# Shaping a minibinder for a phosphotransferase EIIB protein

The target is a protein from Erysipelotrichales containing a type 2/3 EIIB domain of the phosphotransferase system.

Target sequence: MKKVIVACGNGVATSQTVAFRINRMLEKENITNVRVEAVNLRSLQRELHGALAYIDITNSHMDYGIPTVNGLAFLSGEHKEEAFQELIKIIKNR

Its binding site comprises a loop (G9 to G11), a helical stretch (V12 to K28) and L75, on another helix.

The starting design is a helical minibinder of 78 residues: SMRTLRQILRLIIQVYRATQAGDLRTGERHFQQVLGKFKQFVEEDSEDEEEDRIFFRLVALGDRVEGKLRAAQAAAAQ

Folding the sequences together gives this model.
């Protein structure tokens, strides 16, 4: 099981919603070896170890040393499919 | 659907009101319902751009009321 990490600052509502949407999209594509996990910022450095990718729902532009996908697309709907295809490429090219 | 979005807004208002009244158990219960309704909206697979814009705003509002609820809970625990 490969993990993808999404985090937001003070609460879990945004990160859990993004994770739920992406996991639902992965399931629809029959991709079952990857799971998106919502974590809090305090756990982020620990949870990034071994992570396949990071889903960014902030405007921090932090470089965590792993591939990063724009997660806000999954909330707004704008460019959602483009962001998802970028994630798929990361999953397939690892 | 617009029905799910209106339900989300109503629940968010209830989280806010319960938090302001110090009724943190009620606030927590309604917040869990908000999270469930977020998932329900996602499951409906809406293709309406206006609904997506409204949903984006409602998730942001949910995050803000979550922050207020958590701050009140922390204060009550001291």
């Amino acid at each position: 099981m490969k993990k993808v990490i999404v985090a937001c600052g003070n609460g879990v509502a945004t990160s859990q919603t993004v994770a739920f949407r992406i996991n639902r999209m992965l399931e629809k594509e029959n991709i079952t070896n990857v799971r998106v996990e919502a974590v809090n910022l305090r756990s982020l450095q620990r949870e990034l170890h071994g992570a396949l990718a990071y889903i960014d729902i902030t405007n921090s532009h932090m470089d965590y040393g792993i591939p990063t996908v724009n997660g806000l697309a999954f909330l707004s709907g704008e460019h959602k499919e483009e962001a998802f295809q970028e994630l798929i490429k990361i999953i397939k090219n690892r | 659907s617009m029905r799910t979005l209106r339900q989300i807004l109503r629940l968010i208002i209830q989280v806010y009101r319960a938090t302001q009244a110090g009724d943190l158990r009620t606030g927590e219960r309604h917040f869990q319902q908000v999270l469930g309704k977020f998932k329900q909206f996602v499951e409906e697979d809406s293709e309406d751009e206006e609904e997506d814009r409204i949903f984006f705003r409602l998730v942001a509002l949910g995050d803000r009321v979550e922050g207020k609820l958590r701050a009140a809970q922390a204060a009550a625990a001291q």

Every structure and every shift in binding described here is computed, not measured. Each trial makes one swap in the binder and compares the variant with the best design so far, and only improvements are carried forward.

## Trial 1: K39->V

K39, on the binder's helix 2, lies against target F20. What is the expected affinity change for K39->V?

Result: A large predicted decrease. The variant cannot be placed reliably on the target. Lysine's long hydrocarbon stem probably covers the aromatic ring in a way that the shorter valine cannot.

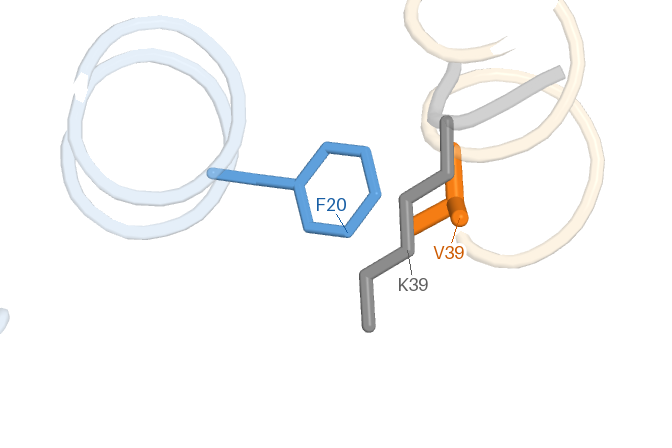
K39->V beside target F20, with the old side chain gray, the new one orange and the target residue blue. These views use one predicted model apiece and draw its polar contacts as dashes; the text follows the consensus of the predictions, so the two can differ.

## Trial 2: F41->E

F41, on helix 2, only grazes target R21. Would you expect F41->E to destabilise the complex?

Result: Yes, the complex is likely destabilised. E41 finds no lasting partner. Binder V59 and D63 gain contacts, but binder E43 stops resting on target F20 and R24, and binder D45 loses its salt bridge to R24. The phenylalanine may help position its neighbours.

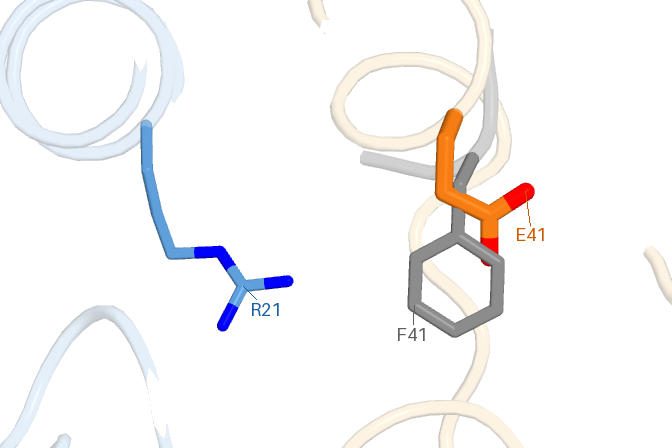
F41->E with target R21.

## Trial 3: V42->F

V42, on helix 2, nestles against target F20 and R21. Would V42->F disrupt binding?

Result: Yes, binding is predicted to be severely disrupted. No trustworthy arrangement of the complex emerges, which suggests that the ring is too bulky for this spot.

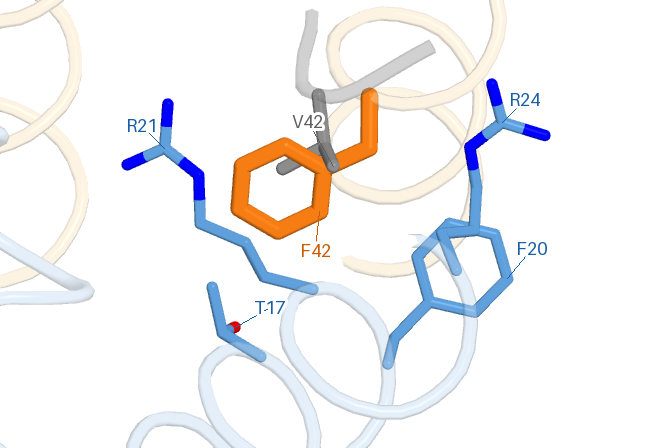
V42->F with target T17, F20, R21 and R24.

## Trial 4: F31->I

F31, on helix 2, touches target A13. If the best design so far acquires F31->I, which way does binding move?

Result: Probably nowhere; predicted binding stays about flat. I31 loses the contact, while binder L35 reaches target Q16 and binder F38 reaches target T17. These changes may offset one another.

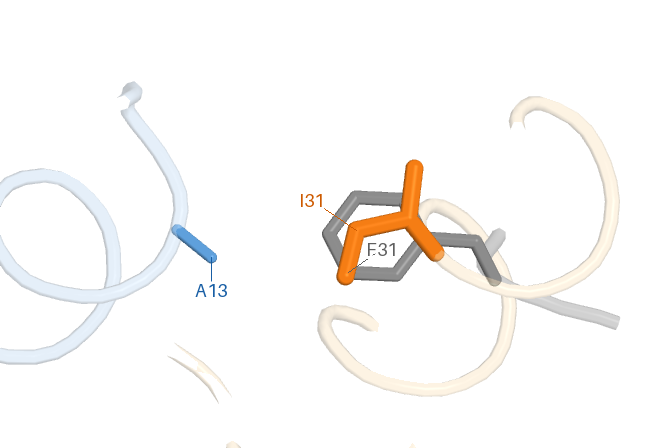
F31->I with target A13.

## Trial 5: R25->E

R25, on helix 2, has no consistent contact with the target. What affinity change is expected for R25->E?

Result: None to speak of is predicted. E25 also stays out of the interface, presumably why reversing the charge matters so little.

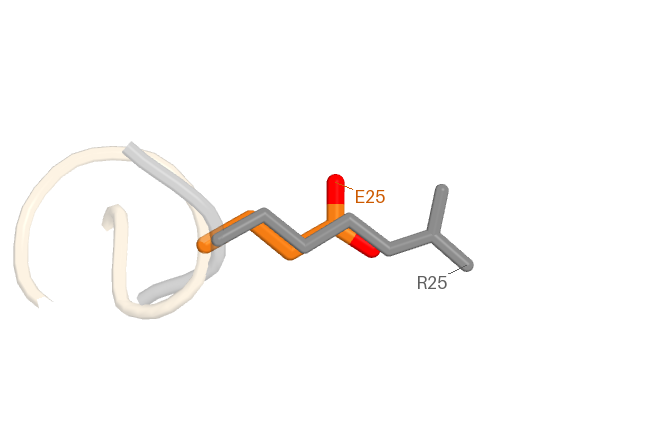
R25->E, with no target residue near enough to draw.

## Trial 6: V42->L

This swap adds one carbon to the helix 2 side chain facing target F20 and R21. Would you expect V42->L to destabilise the complex?

Result: Yes, the modelled complex is less stable. L42 touches the same residues, so contacts alone do not explain the loss. Since the larger phenylalanine fares worse still, limited room is a plausible cause.

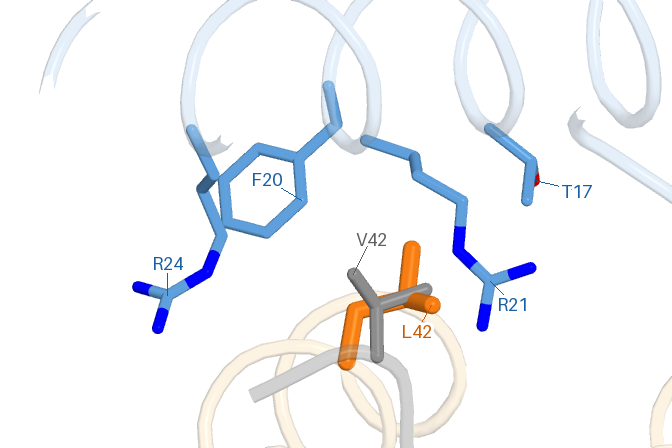
V42->L with target T17, F20, R21 and R24.

## Trial 7: E66->H

E66, on helix 3, rests on target G11 and hydrogen-bonds to the target backbone at V12 and A13. Would E66->H disrupt binding?

Result: No, it greatly enhances predicted binding, and the swap is kept. H66 gives up those bonds and leans on target V12. Binder F38 and V59 now reach target A13, and binder D63 meets target G11. A largely neutral ring may suit the nonpolar valine better than a carboxylate does, and it avoids a second negative charge near D63.

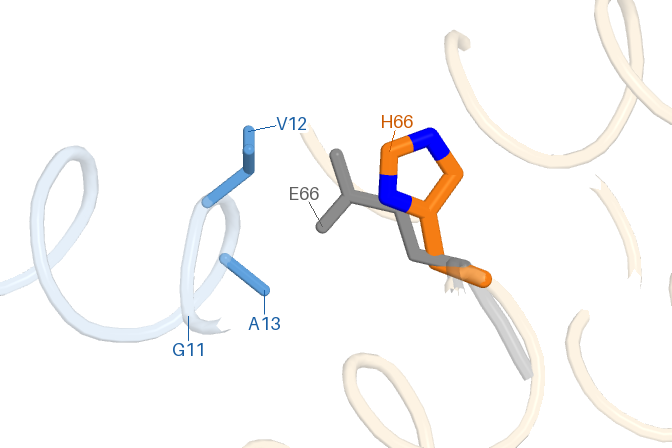
E66->H with target G11, V12 and A13.

## Trial 8: R70->T

In the design carrying H66, R70 on helix 3 hydrogen-bonds to target N10 and the backbone of target G9. If this design acquires R70->T, which way does binding move?

Result: Sharply downward, the prediction says. T70 makes no lasting contact, probably because threonine is too short to reach the target's loop.

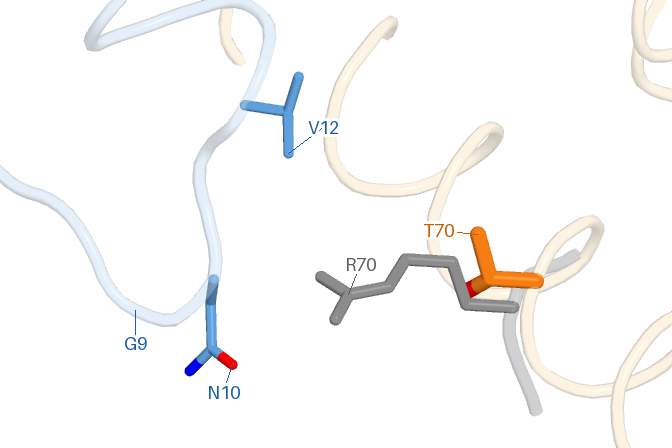
R70->T with target G9, N10 and V12.

## Trial 9: D45->S

D45, in a binder loop, forms salt bridges with target R24 and K28. What is the expected affinity change for D45->S?

Result: A large computed decrease. S45 manages only a hydrogen bond to K28. Binder E43 loses its backbone hydrogen bond to R24, although binder F56 picks up target L72. A neutral hydroxyl seems a poor substitute for an acid beside this positive patch.

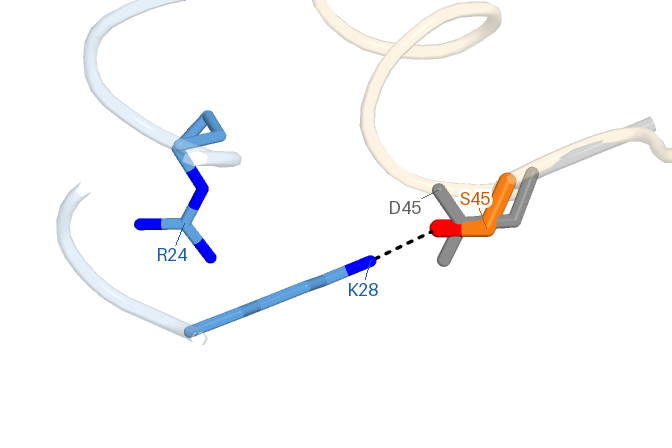
D45->S with target R24 and K28.

## Trial 10: V59->D

V59, on helix 3, sits against target A13, T14 and L75. Would you expect V59->D to destabilise the complex?

Result: Yes, it is predicted to be strongly destabilised. The binder has no dependable placement. Burying a charge on this mostly nonpolar surface probably strips away its water with little compensation.

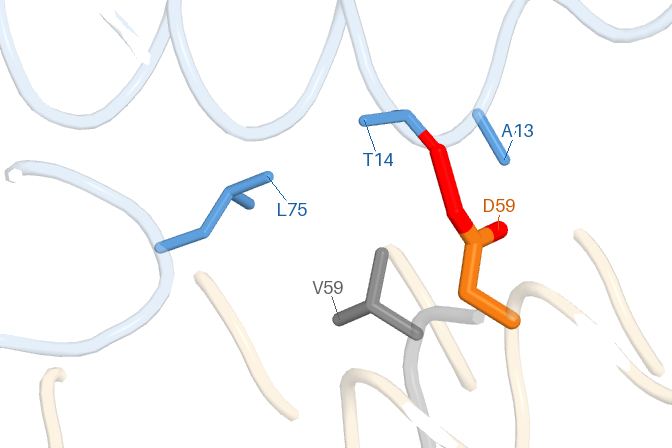
V59->D with target A13, T14 and L75.

## Trial 11: K39->G

This swap removes the helix 2 lysine side chain that lies against target F20. Would K39->G disrupt binding?

Result: Yes, modelled binding is badly disrupted. As with valine, no convincing complex appears. Both replacements lack lysine's reach and favor helices less, and either shortcoming could contribute.

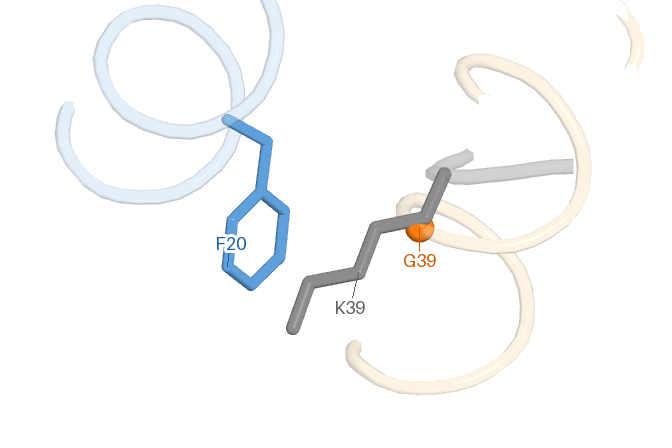
K39->G with target F20.

## Trial 12: V42->E

Binder V42 still touches target F20 and R21. If the best design so far acquires V42->E, which way does binding move?

Result: Predicted binding moves far downward. E42 keeps those contacts and adds salt bridges to target R21 and R24, plus a backbone hydrogen bond to R24. Binder D52 also pairs with R21, while binder E43 lets go of R24. The new pairings may not repay the cost of fitting a longer, charged side chain into a tight space.

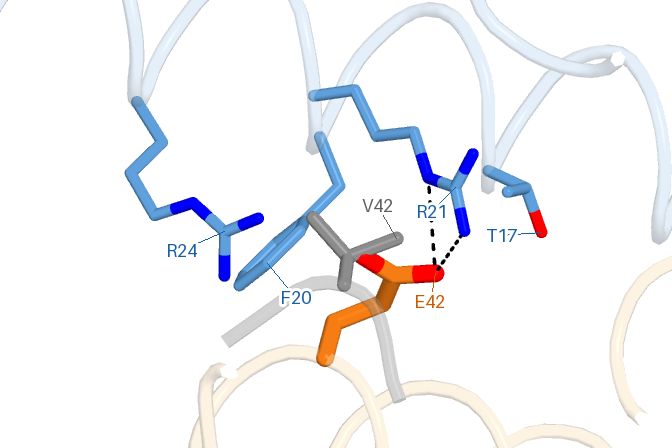
V42->E with target T17, F20, R21 and R24.

## Trial 13: E28->R

Binder E28, on helix 2, has no regular partner on the target. What affinity change is expected for E28->R?

Result: Essentially none is predicted. The arginine finds no partner either, so charge here appears unimportant.

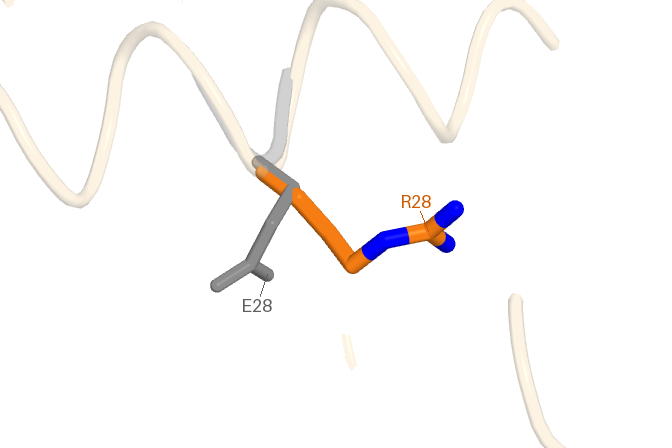
E28->R, with no target residue close enough to show.

## Trial 14: F38->I

F38, on helix 2, now touches target A13. Would you expect F38->I to destabilise the complex?

Result: No, the complex is predicted to be stabilised, and I38 is carried forward with H66. It settles against target T17 and F20. Binder F31 gains target V12 and A13, and binder V42 gains target R24, while binder E43 loses its hold on F20 and R24. The smaller, branched side chain may let helix 2 sit more snugly.

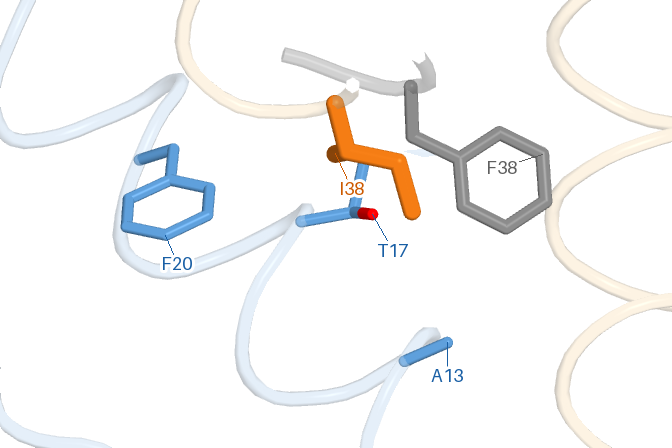
F38->I with target A13, T17 and F20.

## Trial 15: F56->L

F56, on helix 3, presses against target L75. Would F56->L disrupt binding?

Result: No, it enhances computed binding, and the swap is kept. L56 still touches L75, so the contacts do not explain the gain. Leucine may simply match that surface's shape better than a rigid ring.

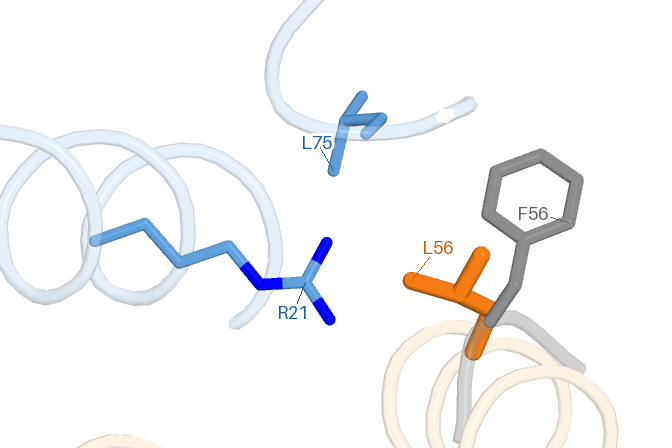
F56->L with target R21 and L75.

## Trial 16: D63->P

D63, on helix 3, now touches target G11 and A13. It also hydrogen-bonds to the target backbone at V12, A13 and T14, and to the T14 side chain. If the best design so far acquires D63->P, which way does binding move?

Result: A steep fall is predicted. The variant finds no reliable position. Aspartate probably caps the exposed backbone NH groups at the start of the target helix. Proline's side chain cannot do so, and it may also kink the binder's helix.

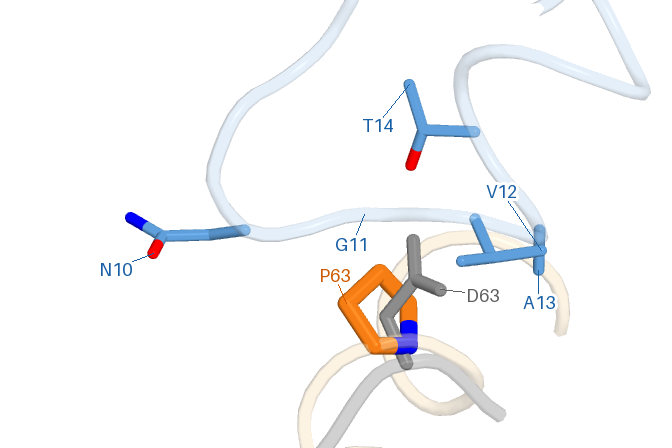
D63->P laid onto the earlier design's pose, with target N10, G11, V12, A13 and T14.

## What the target wants

The best design overall comes from trial 15 and combines E66->H, F38->I and F56->L. It is predicted to bind far better than the starting design, with a confidently modelled interface.

Final sequence: SMRTLRQILRLIIQVYRATQAGDLRTGERHFQQVLGKIKQFVEEDSEDEEEDRIFLRLVALGDRVHGKLRAAQAAAAQ

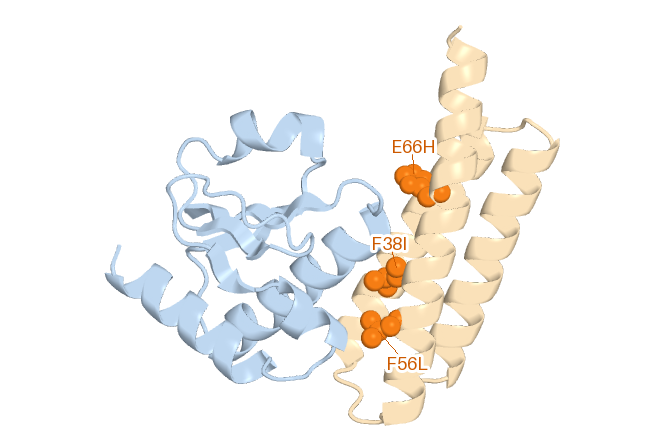
The final complex, with the target pale blue, the binder pale orange and the side chains that differ from the start as orange spheres.

Along target T17, F20 and R21, the predictions favor compact, branched hydrophobic residues at binder positions 38 (isoleucine) and 42 (valine), with lysine's long stem at 39. Aliphatic side chains also suit helix 3, where L56 meets target L75 and V59 meets target A13 and T14. Binder F31, L35 and F55 extend this surface, though F31 tolerates isoleucine and the other two are untested.

Around this core, the predictions favor well-placed polar groups: binder D63 at the start of the target helix, binder D45 against target R24 and K28, and histidine over glutamate at binder position 66, beside target V12. Binder D52 adds an untested salt bridge to target R21. Binder R70 also seems worth keeping, although its loop contacts are absent from the final model.

The predictions argue against larger or charged residues at binder position 42, short ones at 39 and 70, acids at 41 and 59, losing the charge at 45, and proline at 63. Reversing charges outside the interface, at binder positions 25 and 28, makes little predicted difference.